# Nanobody variants against a DUF59 domain-containing protein

Target, a DUF59 domain-containing protein: MAHSEAASTAEQCRTALEDVTDPELPISIVDLGLIYEVTHDDGHVDVDMTLTAMGCPAAQLMVEEVEERLLELSDVESVDVDIVWDPVWTKDKMTEAGKQQLQSLGISV

Starting nanobody, numbered sequentially rather than by an antibody scheme: QVQLQESGGGLVQPGGSLRLSCAASGSSISNYAVGWYRQDPGKGRELVALIDAVGRTSYAGSVKGRFTISRDNAKNTVYLEMSSLKPEDTAVYYCNAVYLPSIDEREEFWGQGTQVTVSS

Predicted starting complex, target first:
């Protein structure tokens, strides 16, 4: 009955990841389309994420920020982040809001 | 066109502090993301801190709470303030500036490095 008020832990994790930005691009990793899957089972969260076509030398910082952000959630006890390469990231995975934000900063999409 | 010069390294005892500077010349780096990397001999470079063009900062877990990155665009300079230094912080520290004119293009410049040695 309280389903709309009690978003699943995986949904809460996905929302929380909107707070995590790419270290070199000032938009969230969700708006970049980097988060492919988030699952939760008994306090353990698995995240499948990817990198942009150029790669990101700061990928380790981004992984650490994902882990830290998700561990702040009360139902999260451990986090594993996997970098996955299938499907290959394309700029079509970005949200329209993300594209507009990059354009407002003078970054072509 | 952008040239980066690090300074401020040296020998310090454990628990000590240092302030590194990365001075840019040739062009403004106000629109660049600027990072500090460190490297032990025979290993790859590890990103330890980054500040983006709007002032947002990111830190490796190993340095959080001890290192602070900041930028002064009027001086075209980025700083790394290091405190509570430990022997494992010993490395050559490199400044890196990145500009992204598009999602598909990346301009990158490196300094020549400054040695930090933490030894008792």
């Amino acid at each position: 009955m309280a389903h709309s008020e009690a978003a699943s832990t995986a949904e809460q994790c996905r929302t929380a990841l909107e707070d995590v930005t790419d270290p070199e691009l000032p938009i969230s990793i969700v708006d970049l389309g980097l988060i492919y899957e988030v699952t939760h089972d008994d306090g353990h969260v698995d995240v499948d994420m990817t990198l942009t076509a150029m790669g990101c030398p700061a990928a380790q910082l981004m992984v650490e920020e994902v882990e830290e952000r998700l561990l702040e959630l009360s139902d999260v006890e451990s986090v594993d982040v996997d970098i996955v390469w299938d499907p290959v990231w394309t700029k079509d995975k970005m949200t329209e809001a993300g594209k507009q934000q990059l354009q407002s900063l003078g970054i072509s999409v | 066109q952008v040239q980066l010069q690090e300074s401020g390294g040296g020998l310090v005892q454990p628990g000590g502090s240092l302030r590194l500077s990365c001075a840019a010349s040739g062009s403004s780096i106000s629109n660049y993301a600027v990072g500090w990397y460190r490297q032990d001999p025979g290993k790859g470079r590890e990103l330890v801190a980054l500040i983006d063009a709007v002032g947002r900062t990111s830190y490796a877990g190993s340095v959080k709470g001890r290192f602070t990155i900041s930028r002064d665009n009027a001086k075209n300079t980025v700083y790394l303030e290091m405190s509570s230094l430990k022997p494992e912080d010993t490395a050559v520290y490199y400044c890196n500036a990145v500009y992204l004119p598009s999602i598909d293009e990346r301009e990158e410049f490196w300094g020549q490095g400054t040695q930090v040695t933490v030894s008792s």

All structures and changes in binding described here are computed, not measured.

## Variant 1: S102F + R106E

With S102F + R106E applied, predicted binding is greatly reduced. In the starting binder's CDR3, S102 rests against target S108, while R106 forms a salt bridge with target E24 and lies against M54 and P57. The variant cannot be placed reliably on the target. Putting a negative charge beside E24 is a plausible cause, although the bulky F102 may contribute. The starting design remains the template, the best design so far, on which the next variant is built.

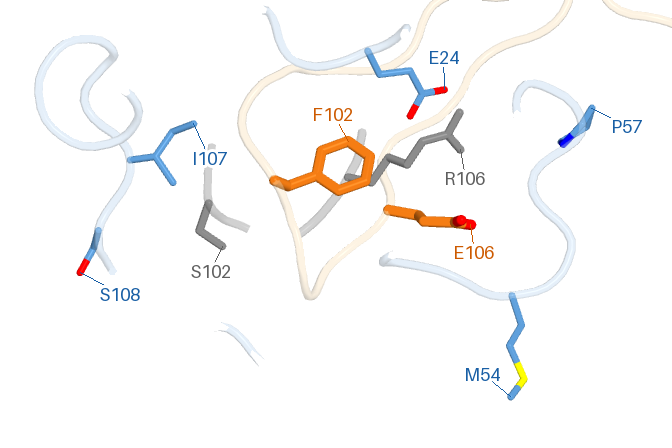
S102F + R106E near target E24, M54, P57, I107 and S108, with old side chains gray, new ones orange and target residues blue. Each close-up shows one of several predicted models, with close polar atoms joined by dashes; some don't hold up in repeat predictions, and the text doesn't count them.

## Variant 2: A33Y + S58G

Versus the template, the A33Y + S58G variant is predicted to be a much weaker binder. Binder A33 in CDR1 only grazes target E24, and binder S58 in CDR2 hydrogen-bonds to target E65. No dependable complex emerges after the change. Tyrosine may be too large for the alanine's space, and glycine removes a hydroxyl while loosening the backbone, but the two effects cannot be separated.

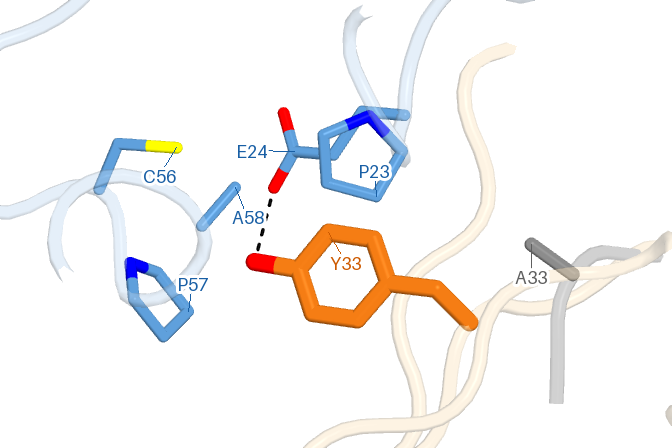
A33Y with target P23, E24, C56, P57 and A58.

## Variant 3: R56N + S102E

R56N + S102E in the binder is expected to leave affinity roughly intact. Binder R56 in CDR2 lies against target T21 and hydrogen-bonds to it, whereas N56 only brushes target P26. Binder E102 keeps just a light touch on target I107 and S108.

Elsewhere, binder Y37, V54 and I103 gain contacts with target P57, P26 and L102, respectively. Binder L100 and I103 lose target E24 and V109, and binder D104 loses its salt bridge to target K91. These shifts may cancel out, and the template is kept.

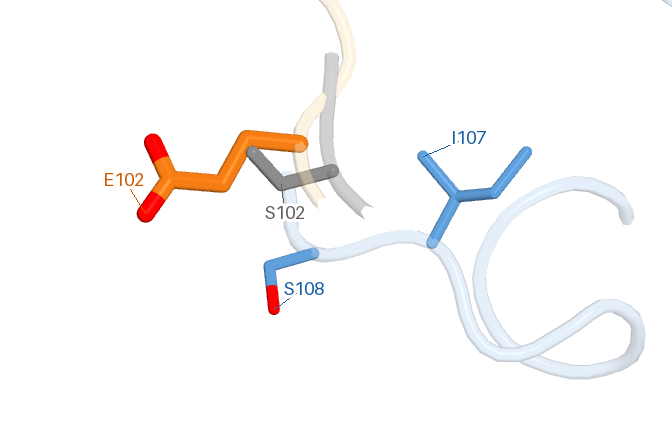
S102E with target I107 and S108.

## Variant 4: S58W + D104R

If we introduce S58W + D104R, we expect far looser binding. Tryptophan replaces the small serine that bonds to target E65, and arginine reverses the charge that pairs with target K91. The variant has no trustworthy binding geometry, so crowding at binder position 58 and repulsion at 104 are only possibilities.

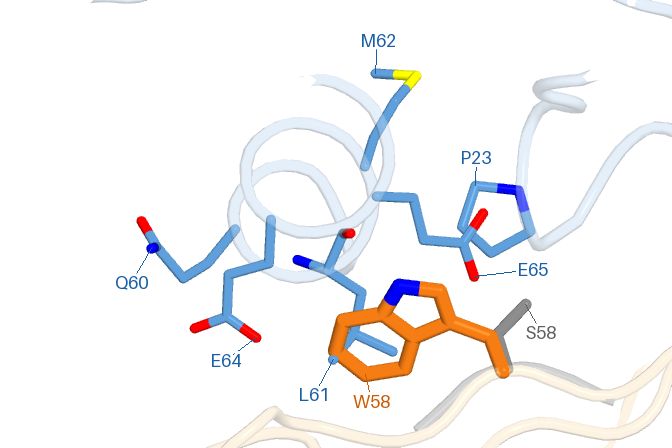
S58W, with the variant laid onto the template's pose, among target P23, Q60, L61, M62, E64 and E65.

## Variant 5: S58D + Y59K

In our computational screen, S58D + Y59K is predicted to weaken binding. Aspartate puts an acid where binder S58 bonds to target E65, which could repel it. Binder Y59 only skims target L61 and E64, and what lysine does there is unclear because the variant's placement is uncertain.

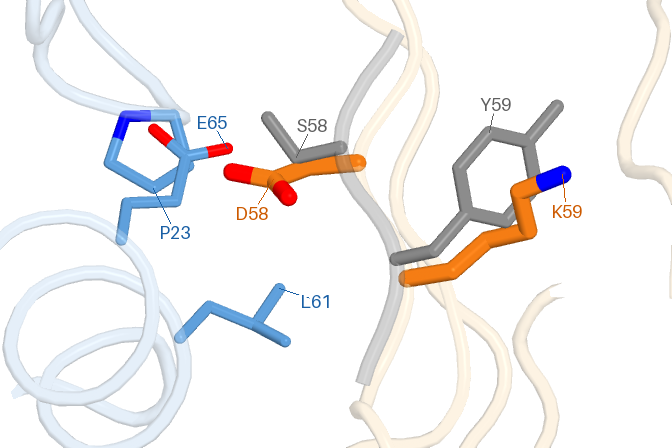
S58D + Y59K with target P23, L61 and E65.

## Variant 6: R56N + R106K

With R56N + R106K applied, modelled binding is reduced. Binder K106 keeps the salt bridge to target E24 but gives up arginine's contacts with M54 and P57. Binder N56 loses the hydrogen bond to target T21 and hardly reaches it. Binder V54 and S58 pick up target P26 and L61, while binder I103 loses target V109. Since R56N is tolerated in variant 3, suspicion falls on R106K, suggesting that charge alone does not replace arginine here.

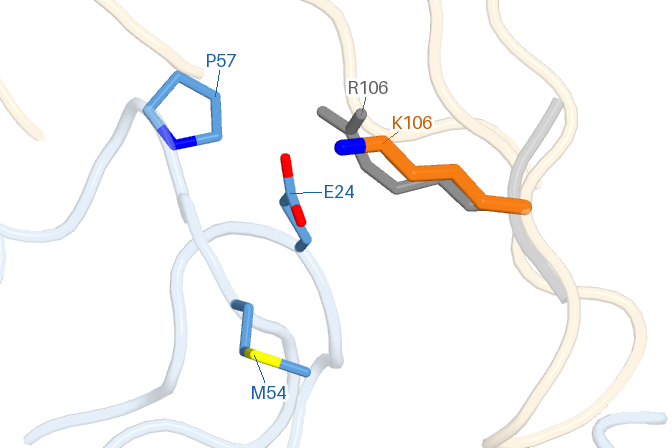
R106K with target E24, M54 and P57.

## Variant 7: P101E + E108S

Versus the template, the P101E + E108S variant is computed to bind far more weakly. Binder P101 shares a backbone hydrogen bond with target S108, while the binder's own E108 has no lasting target contact. The variant yields no reliable complex. Proline may hold CDR3 in shape for that backbone pairing, though an indirect effect of E108S is also possible.

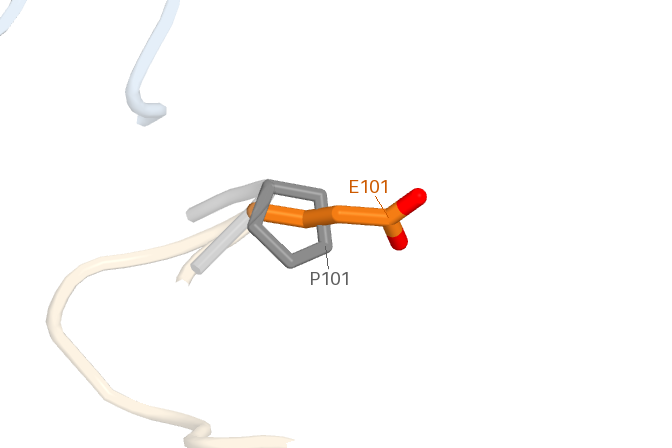
P101E, with no target residue close enough to be drawn.

## Variant 8: S58R + R106Y

S58R + R106Y in the binder is expected to lower affinity. Binder R58 reaches much further than serine: it forms a salt bridge with target E65, hydrogen-bonds to T21 and the backbone of T21 and D22, and lies against P23 and L61. Binder Y106 contacts target M54 and bonds to its backbone, and binder Y37 does likewise with target P57.

The salt bridge to target E24 disappears, however. That loss may outweigh the gains, so a richer set of contacts need not mean a better design.

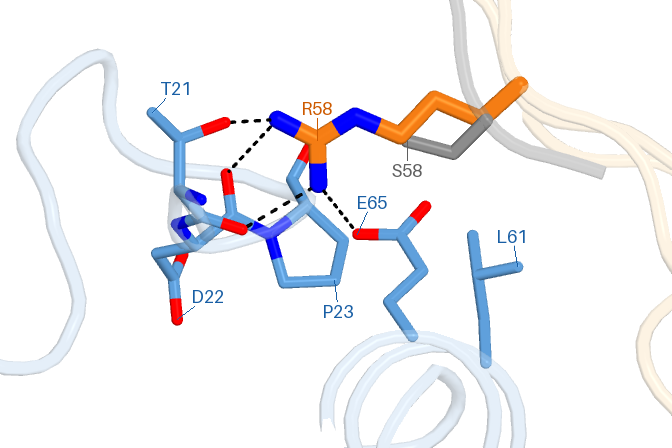
S58R with target T21, D22, P23, L61 and E65.

## Variant 9: L100V + E107L

If we introduce L100V + E107L, the prediction is tighter binding. In CDR3, V100 keeps leucine's contacts with target E24 and L25 but drops M54. Binder position 107 has no stable target contact before or after. Binder D52 and I103 gain target P23 and M94, while the salt bridge from binder D104 to target K91 is lost.

The smaller valine may let the loop settle differently, or removing a negative charge may suit this acidic site. The contacts do not decide between these readings. This variant becomes the template.

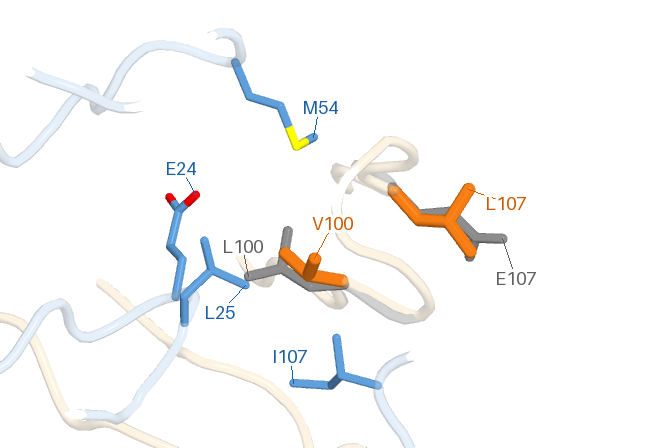
L100V + E107L with target E24, L25, M54 and I107.

## Variant 10: D52F + P101F

Our screen predicts that D52F + P101F weakens binding sharply. Binder F52 extends aspartate's contact with target P23 to T21 and D22, F101 keeps the backbone bond to target S108, and binder R56 gains a bond to the backbone of target D19. Yet binder A33 and V98 lose target E24, and binder I103 loses target L25. The added bulk, or the loss of proline's rigidity, may unseat the binder from this target loop.

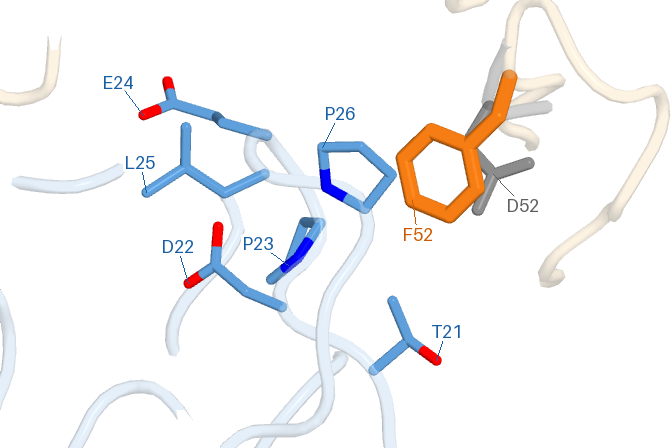
D52F with target T21, D22, P23, E24, L25 and P26.

## Variant 11: R56V + I103F

With R56V + I103F applied, predicted binding is roughly maintained. Binder V56 only grazes target T21, against which arginine rests. Like isoleucine, binder F103 sits among target L25, W89, K91, M94 and V109, but it lacks the backbone bond to S108. Binder A33 and V100 also lose target E24, and binder S102 loses target S108. The largely hydrophobic pocket seems to accept a ring without clear benefit, and the template stays.

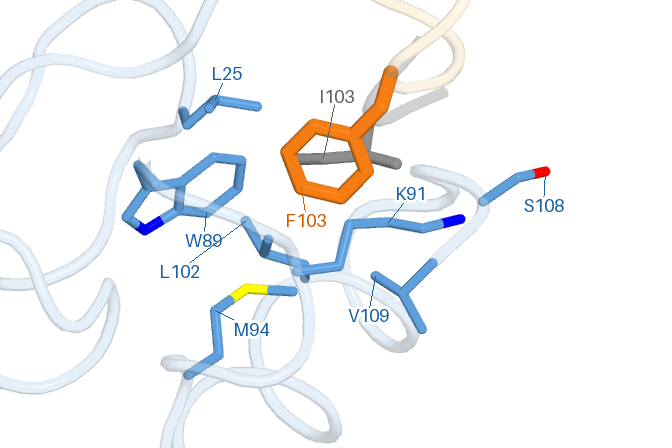
I103F with target L25, W89, K91, M94, L102, S108 and V109.

## Variant 12: D52K + I103L

Versus the template, the D52K + I103L variant is predicted to be the stronger binder. Where binder D52 simply rests on target P23, K52 also contacts T21 and D22, hydrogen-bonds to the side chain and backbone of T21, and forms a salt bridge with E65. Binder L103 keeps the backbone bond to target S108 and the pocket contacts except W89. Binder R56 and V100 lose their packing against target T21 and E24.

Exchanging an acid for a base near target E65 is the likelier explanation, though it is not tested alone. Both substitutions enter the template.

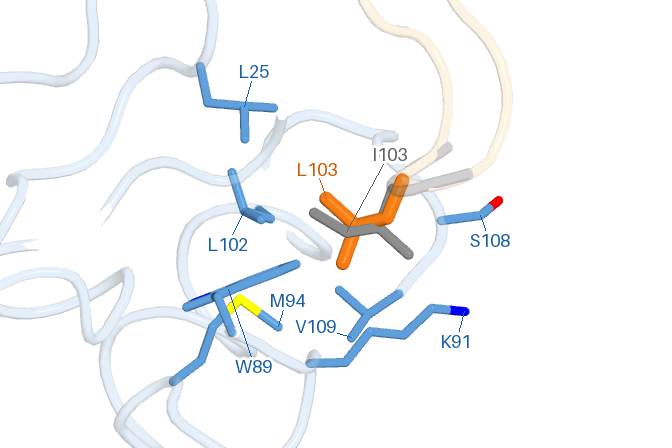
I103L with target L25, W89, K91, M94, L102, S108 and V109.

## Variant 13: S58A + E105D

S58A + E105D in the binder is expected to leave affinity about the same. Alanine keeps serine's contact with target L61 but cannot hydrogen-bond to target E65. Neither acid at binder position 105 engages the target consistently. The serine's bond appears dispensable here, perhaps because binder K52 now pairs with E65. Neither substitution is carried forward.

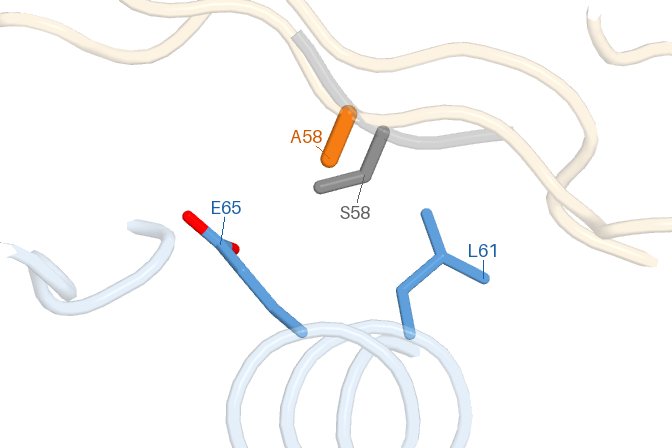
S58A with target L61 and E65.

## Variant 14: V54I + L103K

If we introduce V54I + L103K, computed binding becomes far looser. Binder V54 has no persistent contact in the template, whereas L103 nestles among target L25, K91, M94 and V109. The variant cannot be positioned with confidence. Burying a charge in this greasy pocket, next to a target lysine, is the likelier problem, although V54I cannot be excluded.

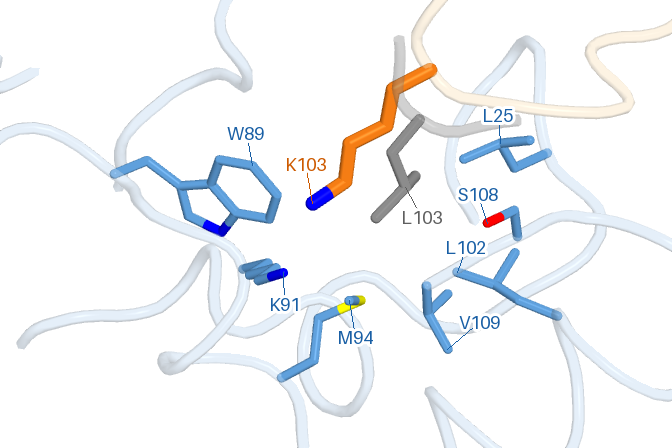
L103K with target L25, W89, K91, M94, L102, S108 and V109.

## Variant 15: R56S + Y59F

In our screen, R56S + Y59F is predicted to strengthen binding. In this template, binder R56 forms a salt bridge with target E65, which S56 trades for a hydrogen bond to target T21. Binder F59, like tyrosine, only skims target L61 and E64, and binder V54 gains contact with target P26. With binder K52 already serving E65, a small polar residue may fit better than a second long cation, though Y59F could contribute. This variant becomes the template.

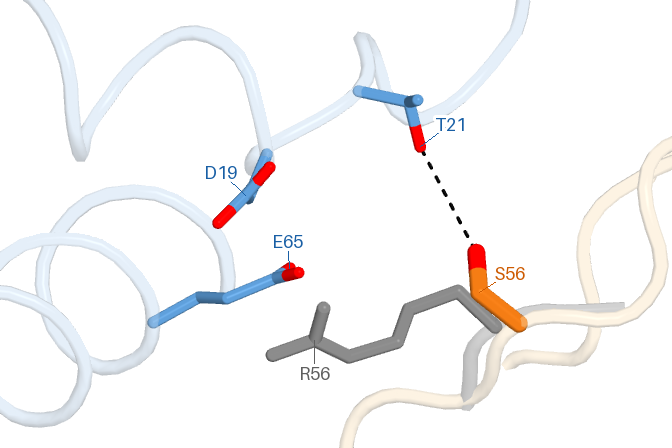
R56S with target D19, T21 and E65.

## Variant 16: L50V + D104Q

With L50V + D104Q applied, predicted binding is reduced. Binder L50 in CDR2 sits against target P23, while the shorter valine only brushes P23 and L61. Binder position 104 has no stable target contact in either form, so the lost hydrophobic reach is the more plausible cause. The template is retained.

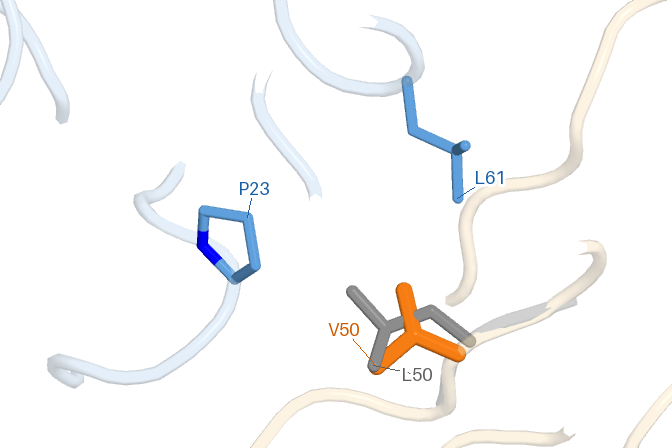
L50V with target P23 and L61.

## Final design: D52K + R56S + Y59F + L100V + I103L + E107L

The best design is variant 15, which includes the substitutions from variants 9 and 12. It is predicted to bind far better than the starting nanobody, and its interface is modelled with confidence.

Final sequence: QVQLQESGGGLVQPGGSLRLSCAASGSSISNYAVGWYRQDPGKGRELVALIKAVGSTSFAGSVKGRFTISRDNAKNTVYLEMSSLKPEDTAVYYCNAVYVPSLDERLEFWGQGTQVTVSS

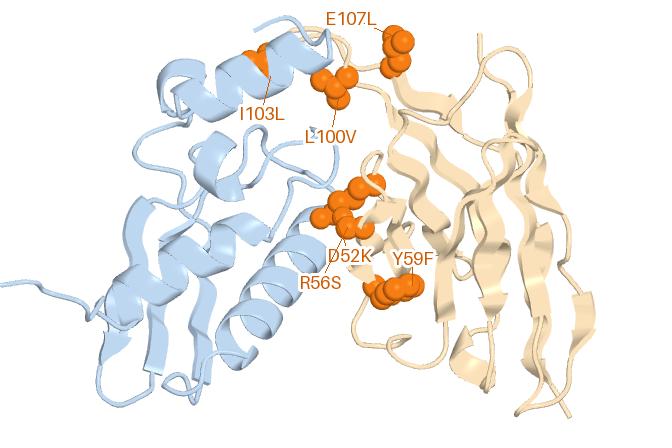
The final complex, with the target pale blue, the binder pale orange and side chains that differ from the start as orange spheres.

## What this target wants from a binder

In CDR2, the predictions favor lysine at 52 to engage target T21 and E65, and leucine at 50 to reach target P23. Alongside K52, serine at 56 suits target T21, and a small serine or alanine at 58 fits against target L61. The framework also contributes, though its contacting residues are not varied: binder Y37 meets target P57, L47 meets target A58 and L61, G61 bonds to target E64, and K64 pairs with target E68.

In CDR3, they favor valine at 100 against target L25, proline at 101, and a hydrophobic residue such as leucine at 103 for the pocket of target L25, K91, M94 and V109. Binder positions 101 and 103 both pair with the backbone of target S108. Arginine is preferred at 106, opposite target E24, as every variant replacing it fares worse.

The predictions argue against lysine at binder position 103, an acid at 58 or 106, glycine or a large residue at 58, phenylalanine at 52, tyrosine at 33, shortening L50 and replacing P101. Because substitutions are always tested in pairs, each single-position preference remains an inference.